Side chains at the interface of a minibinder and an RNA ligase family protein

The target is a 2'-5' RNA ligase family protein from Microbacterium: MSTNVESWVPGLGSRKDGGVISVEVLPDAATDALARAAWQRLIDAGLPSAGRHTGESNRPHITVAVRDSPDLDKLADLADLLPLTLRLGGVLLFPRSGQAVVSWQVIVTAPLAEFHRRVAAALGPADERYAHTAPDDWTPHVTMARRVRLADLGAAVEAIDLSPHVGEVTGLRIWNATSRTVTTLR

The starting design is a 63-residue minibinder: MKFTREELLDILDELFELNYDFFEEMSKEKFVSKLKSAFGSFFDKFSKQDLKDIYELYREYLR

Predicted starting complex, target first:
């Protein structure tokens, strides 16, 4: 009974094998292009960039939730809540040990906050190690660069050259960090 | 080695983004255990040298 006879749905991740699951939303094509252009400007400046990884799954995204082996069945209905307005603001920094993650800030609008709460409710409580994605603790962002030395932050901010922007969240996907697979829901 | 230094750094960045336990200092044995728990069968792709290299990179991030 552990064979392929169970309801394995291509693209929904591996519920039977479990894993660390990241629920991600994706920006519209125009916003995606702006983020990728910023990634390229970082590369051209000789700085760290999220764009240096050439895998097909590597694209601008916003992490909504992380869970261990969640029940993914309820996420399909949440894809129907998209599209949603996406408001991007300034530069957001997550500093650590003389370096920082440099990101494009996502502004939490009421509809986006509601979508986030719906995802969190569908997946159930997060373990403490994923608390940074919980309601009231969530700092949504599109990553521009990791491991930027503090001395290079000025150059990094200049290179990303991003302005406040309004677009849409149009996609929903599941990243299974354990199996290293992507499941597209929208 | 199965992974380049850049690939190990990308994996480490992902671990820090997904799981805040990795912000805490830990022994190599505990780190390897948590890495195995996080990656399941994908963990089997790490050579012994990869595990030494990624732990060294992890320690550098915490300094």
């Amino acid at each position: 009974m552990s064979t392929n006879v169970e309801s394995w749905v291509p693209g929904l991740g591996s519920r039977k094998d479990g894993g660390v699951i990241s629920v991600e939303v994706l920006p519209d094509a125009a916003t995606d292009a702006l983020a990728r252009a910023a990634w390229q400007r970082l590369i051209d400046a000789g700085l760290p960039s999220a764009g240096r990884h050439t895998g097909e799954s590597n694209r601008p995204h916003i992490t909504v939730a992380v869970r261990d082996s969640p029940d993914l069945d309820k996420l399909a209905d949440l894809a129907d809540l998209l599209p949603l307005t996406l408001r991007l603001g300034g530069v957001l920094l997550f500093p650590r040990s003389g370096q920082a993650v440099v990101s494009w800030q996502v502004i939490v609008t009421a509809p986006l906050a509601e979508f986030h709460r719906r995802v969190a409710a569908a997946l159930g409580p997060a373990d403490e190690r994923y608390a940074h994605t919980a309601p009231d603790d969530w700092t949504p962002h599109v990553t521009m660069a990791r491991r930027v030395r503090l001395a290079d932050l000025g150059a990094a901010v200049e290179a990303i050259d991003l302005s406040p922007h309004v677009g849409e969240v149009t996609g929903l996907r599941i990243w299974n960090a354990t199996s290293r697979t992507v499941t597209t829901l929208r | 080695m199965k992974f380049t230094r850049e690939e190990l750094l990308d994996i480490l960045d992902e671990l820090f983004e997904l799981n805040y336990d990795f912000f805490e200092e830990m022994s190599k044995e505990k780190f390897v255990s948590k890495l195995k728990s996080a990656f399941g069968s994908f963990f089997d792709k790490f050579s012994k040298q990869d595990l030494k290299d990624i732990y060294e990179l992890y320690r550098e991030y915490l300094r």

The site is rich in arginine. Binder helix 1 lies against target R146, R147, H132, V66, W175 and R180, and the following loop runs along target R129 and Y130. Binder helices 2 and 3 meet the target around T178 and R180, while helix 4 reaches its S97 and R147. All structures and binding effects here are computed, not measured. Each variant is made from the best design so far and compared with it, and edited positions are always the binder's.

We begin with S to K at position 37, in helix 2, and R to K at position 63. S37 has no steady partner, and R63 only brushes target S97. Predicted engagement of the target persists about unchanged, and neither edit is kept. The variant cannot be placed reliably, so the lysines' contacts are unknown.

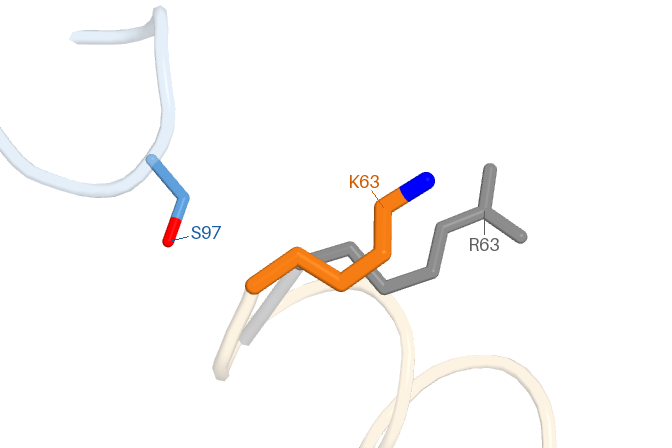
R to K at position 63 near target S97, with the old side chain gray, the new one orange and target residues blue. Here and below, any dashes link polar atoms that lie close in one sampled model; the text follows the consensus of the predictions, so the two can differ.

Next come L to Q at position 18 and Y to P at position 20. L18 rests on target V66, while Y20 touches target H132 and pairs backbones with target R129. Modelled with the target, this variant is seemingly a weaker binder, with no dependable pose. Glutamine may suit the nonpolar valine poorly, and proline, lacking an amide hydrogen, may disturb the backbone pairing.

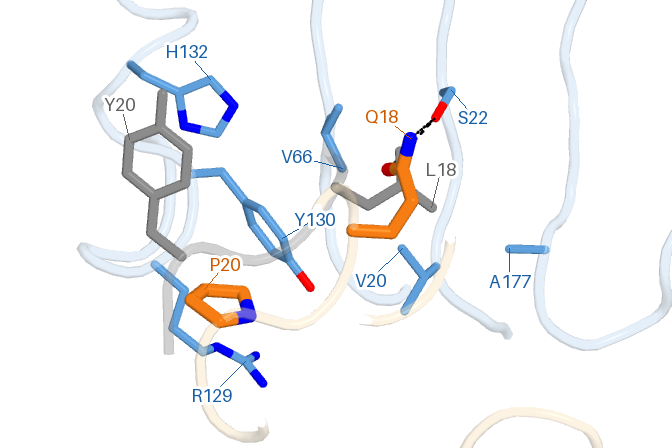
L to Q at position 18 and Y to P at position 20, with target V66, R129 and H132.

Consider N to S at position 19 and A to V at position 38. N19 lies against target R129 and Y130, and A38, in helix 2, makes a backbone hydrogen bond to target T178. Predicted affinity is greatly raised, and both edits carry forward. S19 retains Y130, and V38 keeps its bond while reaching target V20. Binder L18 also meets V20, and binder D21 gains a salt bridge to R129. A small hydrophobic cluster plausibly helps, though neither edit is tested alone.

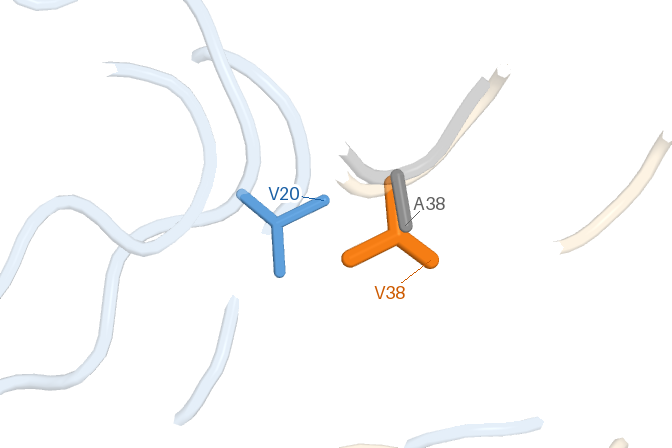
A to V at position 38, with target V20.

We turn to E to R at position 14 and E to D at position 17, in helix 1. E14 hydrogen-bonds to target W175 and pairs with target R180; E17 pairs with target R146 and has a backbone bond to target H132. Binding drops sharply, per the model, and no reliable pose emerges. Arginine probably repels R180, and the shorter aspartate may struggle to reach R146.

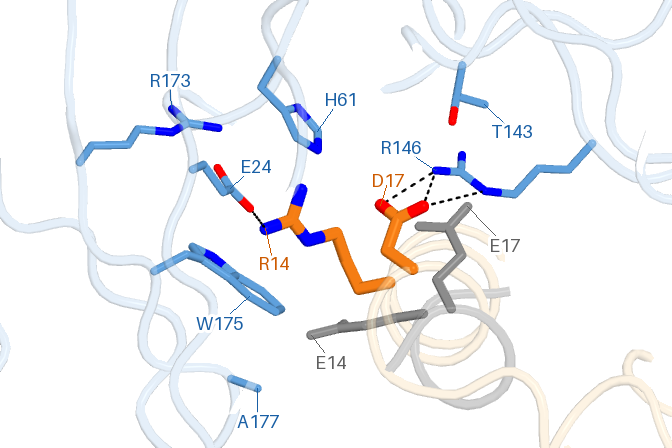
E to R at position 14 and E to D at position 17, with target R146, R173 and W175.

Another variant has L to F at position 62, in helix 4, and R to I at position 63. L62 makes a backbone hydrogen bond to target S97, which R63 grazes. As a result of these edits, predicted affinity is gained, and both are kept. F62 adds a backbone bond to target R96 and leans on target R147, although binder Y61 loses its bond to S97. The ring may help, as may removing a positive charge near these arginines.

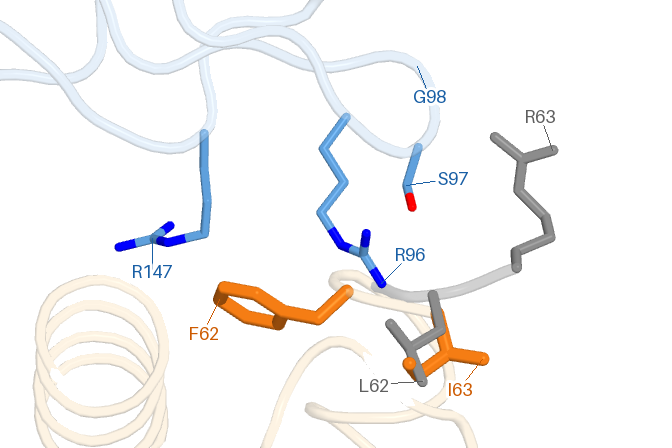
L to F at position 62 and R to I at position 63, with target R96, S97 and R147.

Now take F to Y at position 39 and F to D at position 42, in helices 2 and 3. Both phenylalanines press against target R180. Computed engagement wanes steeply, leaving no trustworthy pose. Despite its complementary charge, aspartate probably cannot replace a broad ring against the arginine, and it may unsettle the binder's fold.

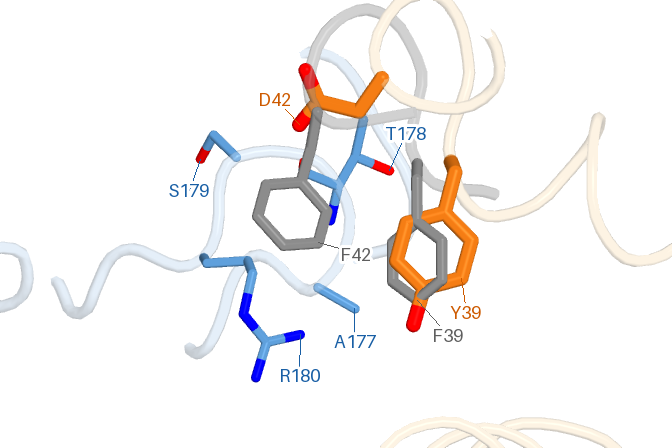
F to Y at position 39 and F to D at position 42, with target A177, T178 and R180.

The next edits are E to V at position 17 and S to T at position 19. E17 forms a salt bridge with target R146, and S19 touches target Y130. The modelled variant is seemingly a weaker binder. V17 keeps only the backbone bond to target H132, and T19 makes glancing contacts. Binder D21 loses its bridge to target R129, and binder V38 leaves target V20. The lost charge pairs are a likely cost.

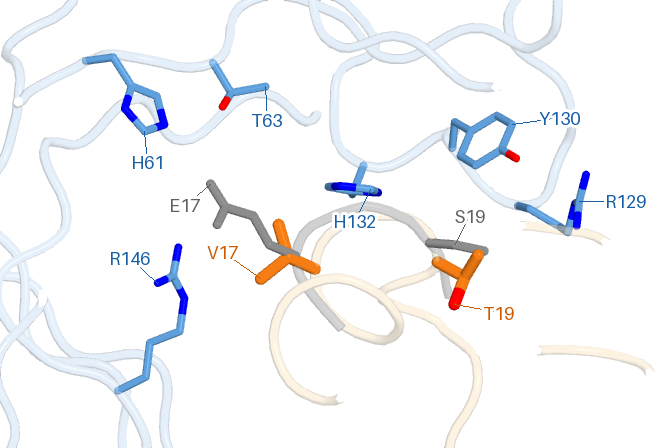
E to V at position 17 and S to T at position 19, with target Y130, H132 and R146.

Consider E to A at position 14 and Y to F at position 20. E14 holds target W175 and R180, while Y20 lies along target R129, A131 and H132. Expected affinity is greatly lowered, and the binder's placement is uncertain. Alanine can supply neither the hydrogen bond nor the salt bridge of E14, which probably matters more than the missing hydroxyl at position 20.

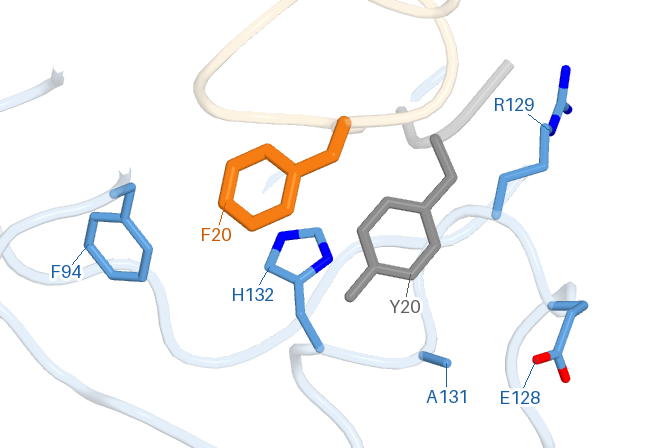
Y to F at position 20, with target R129, A131 and H132.

We move to Y to S at position 20 and F to Y at position 39. Y20 contacts target R129, A131 and H132, and F39 meets target R180. Binding rises, per the model, and both edits carry forward. S20 preserves the backbone pairing with R129 and adds a hydrogen bond to that backbone, while Y39 settles against target A177. The extra bond may outweigh the lost ring. Since Y39 is tolerated here, D42 looks the likelier cause of the earlier loss.

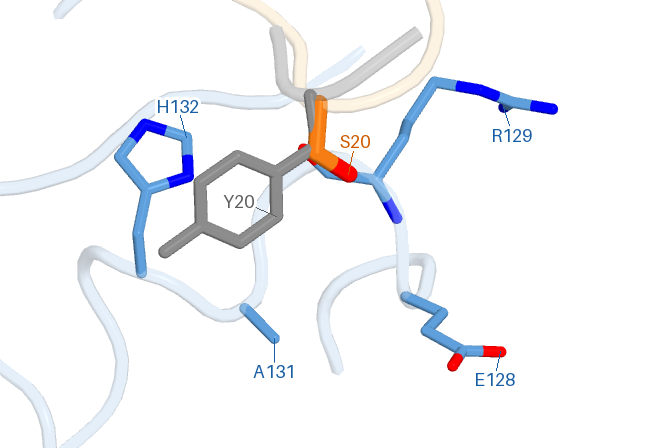
Y to S at position 20, with target E128, R129, A131 and H132.

Next are I to Y at position 11 and F to Y at position 23. I11 has no lasting target contact, while F23 lies on target R96 and makes a backbone bond to it. With these edits, predicted affinity is gained, and both stay. Y11 merely grazes target R180, and Y23 grazes R96. Binder S19 now meets target R129, and binder Y61 engages target R96 and S97 as binder F62 loses its firm contacts. These exchanges do not clearly explain the gain.

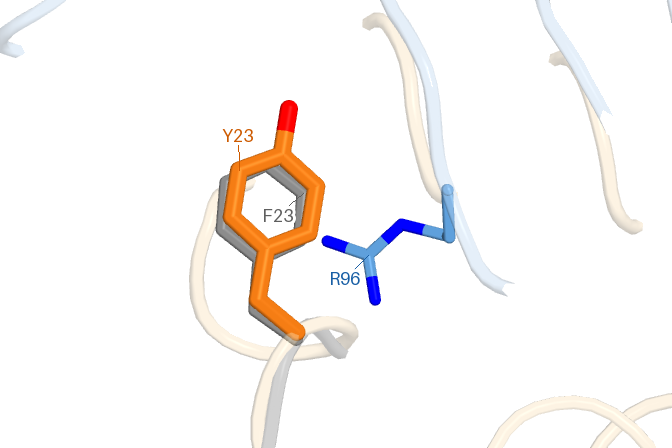
F to Y at position 23, with target R96.

Take S to G at position 20 and Y to F at position 23. S20 bonds twice to the backbone of target R129, and Y23 skims target R96. Predicted engagement wanes. F23 regains contact with R96, but G20 keeps only the backbone pairing, and binder Y61 loses a hydrogen bond to target Q99. Glycine lacks the serine hydroxyl and may loosen the loop, though the reversal at position 23 could also contribute.

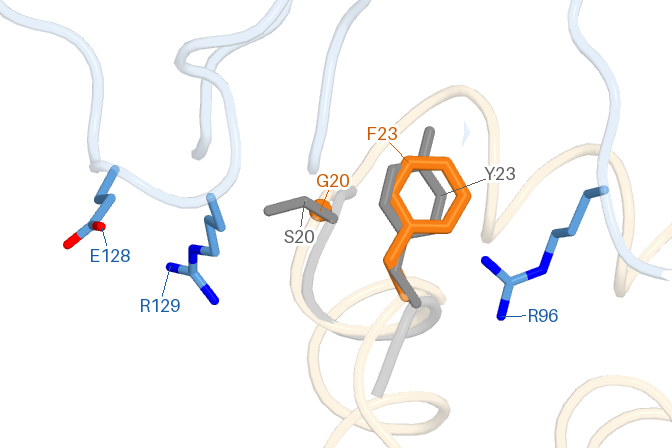
S to G at position 20 and Y to F at position 23, with target R96, E128 and R129.

Another variant combines Y to R at position 11 with Y to Q at position 39. Both tyrosines lightly touch target R180, and Y39 also brushes target A177 and T178. In the model it is seemingly a far weaker binder, without a settled pose. R11 may repel R180, and the rings may support the binder's own packing.

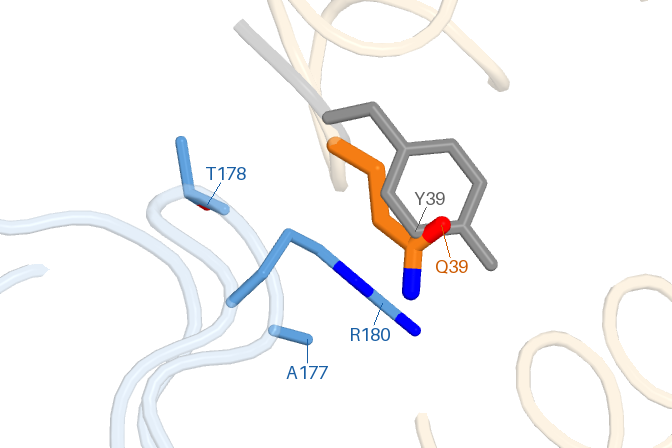
Y to Q at position 39, laid onto the earlier design's pose, with target A177, T178 and R180.

Consider Y to L at position 11 and D to N at position 13. Y11 grazes target R180, while D13, in helix 1, lies against target R146 and R147 and forms a salt bridge with the latter. Predicted affinity is greatly lowered. L11 still grazes R180, but N13 retains only R146. Asparagine is about the size of aspartate, so lost charge is the likely problem, although the leucine may share the blame.

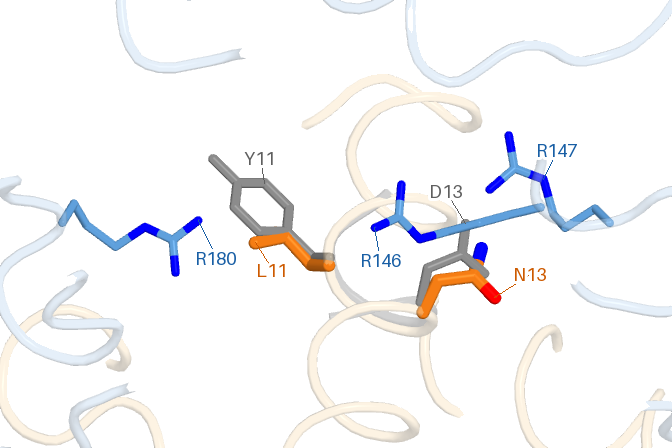
D to N at position 13 and Y to L at position 11, with target R146, R147 and R180.

We turn to E to L at position 17 and D to E at position 21. The old acids pair with target R146 and R129, respectively. Binding drops steeply, per the model. E21 maintains its salt bridge, whereas L17 loses R146 and keeps just the backbone bond to target H132. As with valine, a nonpolar side chain here apparently cannot replace the acid.

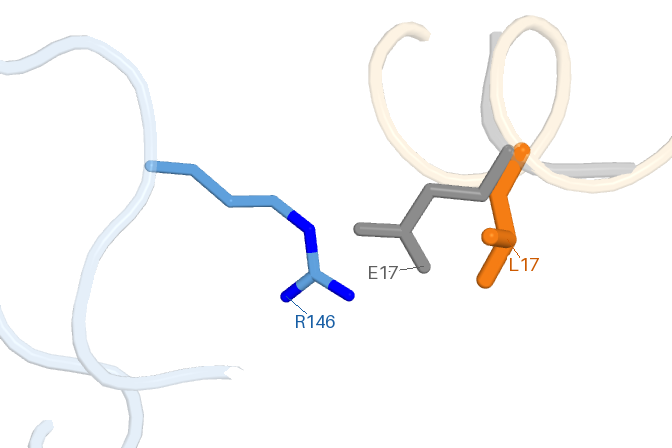
E to L at position 17, with target R146.

Now come Y to P at position 23 and F to V at position 62. Both old rings only skim target R96. As a result of these edits, much predicted affinity is lost. P23 rests on R96, V62 brushes target S97, and binder S20 and Y61 gain contacts. However, binder D10 loses a salt bridge to target R147, binder D13 no longer packs against it, and binder L18 leaves target V20. Gains at the edges seem not to repay a looser helix 1.

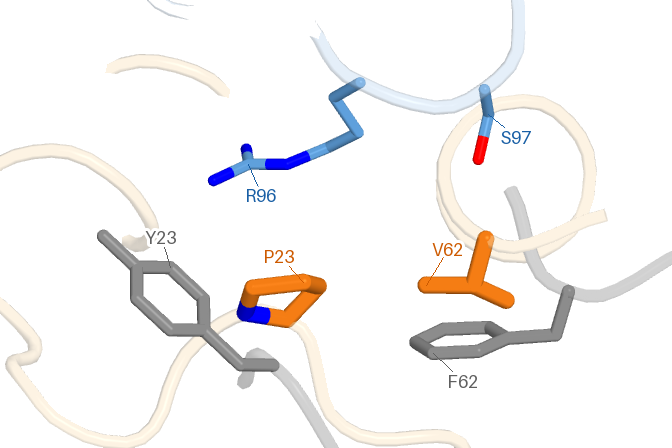
Y to P at position 23 and F to V at position 62, with target R96 and S97.

Take D to Y at position 13 and S to E at position 19. D13 touches target R146 and pairs with target R147, and S19 lies against target R129. Computed engagement wanes sharply, with no reliable placement. Tyrosine removes the charge and may crowd the arginines, while glutamate may be too long for its place in the loop.

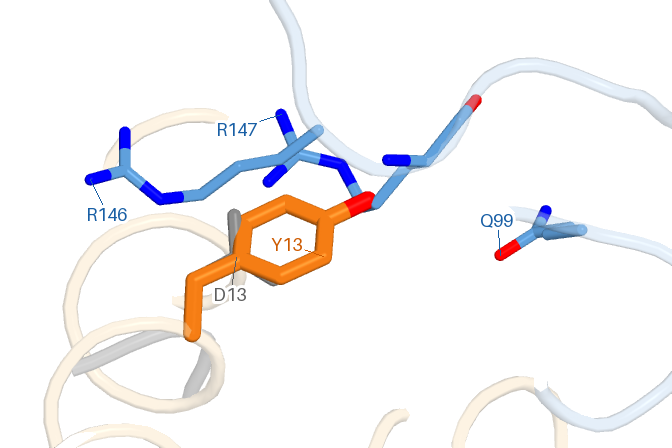
D to Y at position 13, laid onto the earlier design's pose, with target Q99, R146 and R147.

The best design overall carries Y11, S19, S20, Y23, V38, Y39, F62 and I63. Its interface is modelled with confidence, and it is predicted to bind far better than the start: MKFTREELLDYLDELFELSSDFYEEMSKEKFVSKLKSVYGSFFDKFSKQDLKDIYELYREYFI

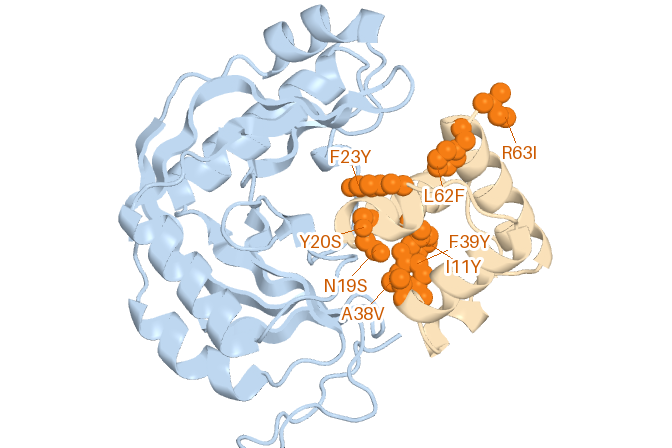
The final complex, with the target pale blue, the binder pale orange and side chains that differ from the start as orange spheres.

The predictions favor acids facing this target's arginines: binder D10 and D13 at target R147, binder E14 at target R180 and W175, binder E17 at target R146, and binder D21 at target R129. They also favor nonpolar side chains at binder positions 18 and 38 against target V20, and small polar serines at positions 19 and 20 along target R129. Aromatic rings complete the interface, with binder F42 on target R180 and binder Y61 beside target R96, S97 and Q99.

Because edits come in pairs, individual effects remain inferences. Still, the predictions argue against neutralizing or reversing the acids at positions 13, 14 and 17, putting proline or glycine in the loop after helix 1, and replacing the binder's aromatic rings merely because their target contacts look slight.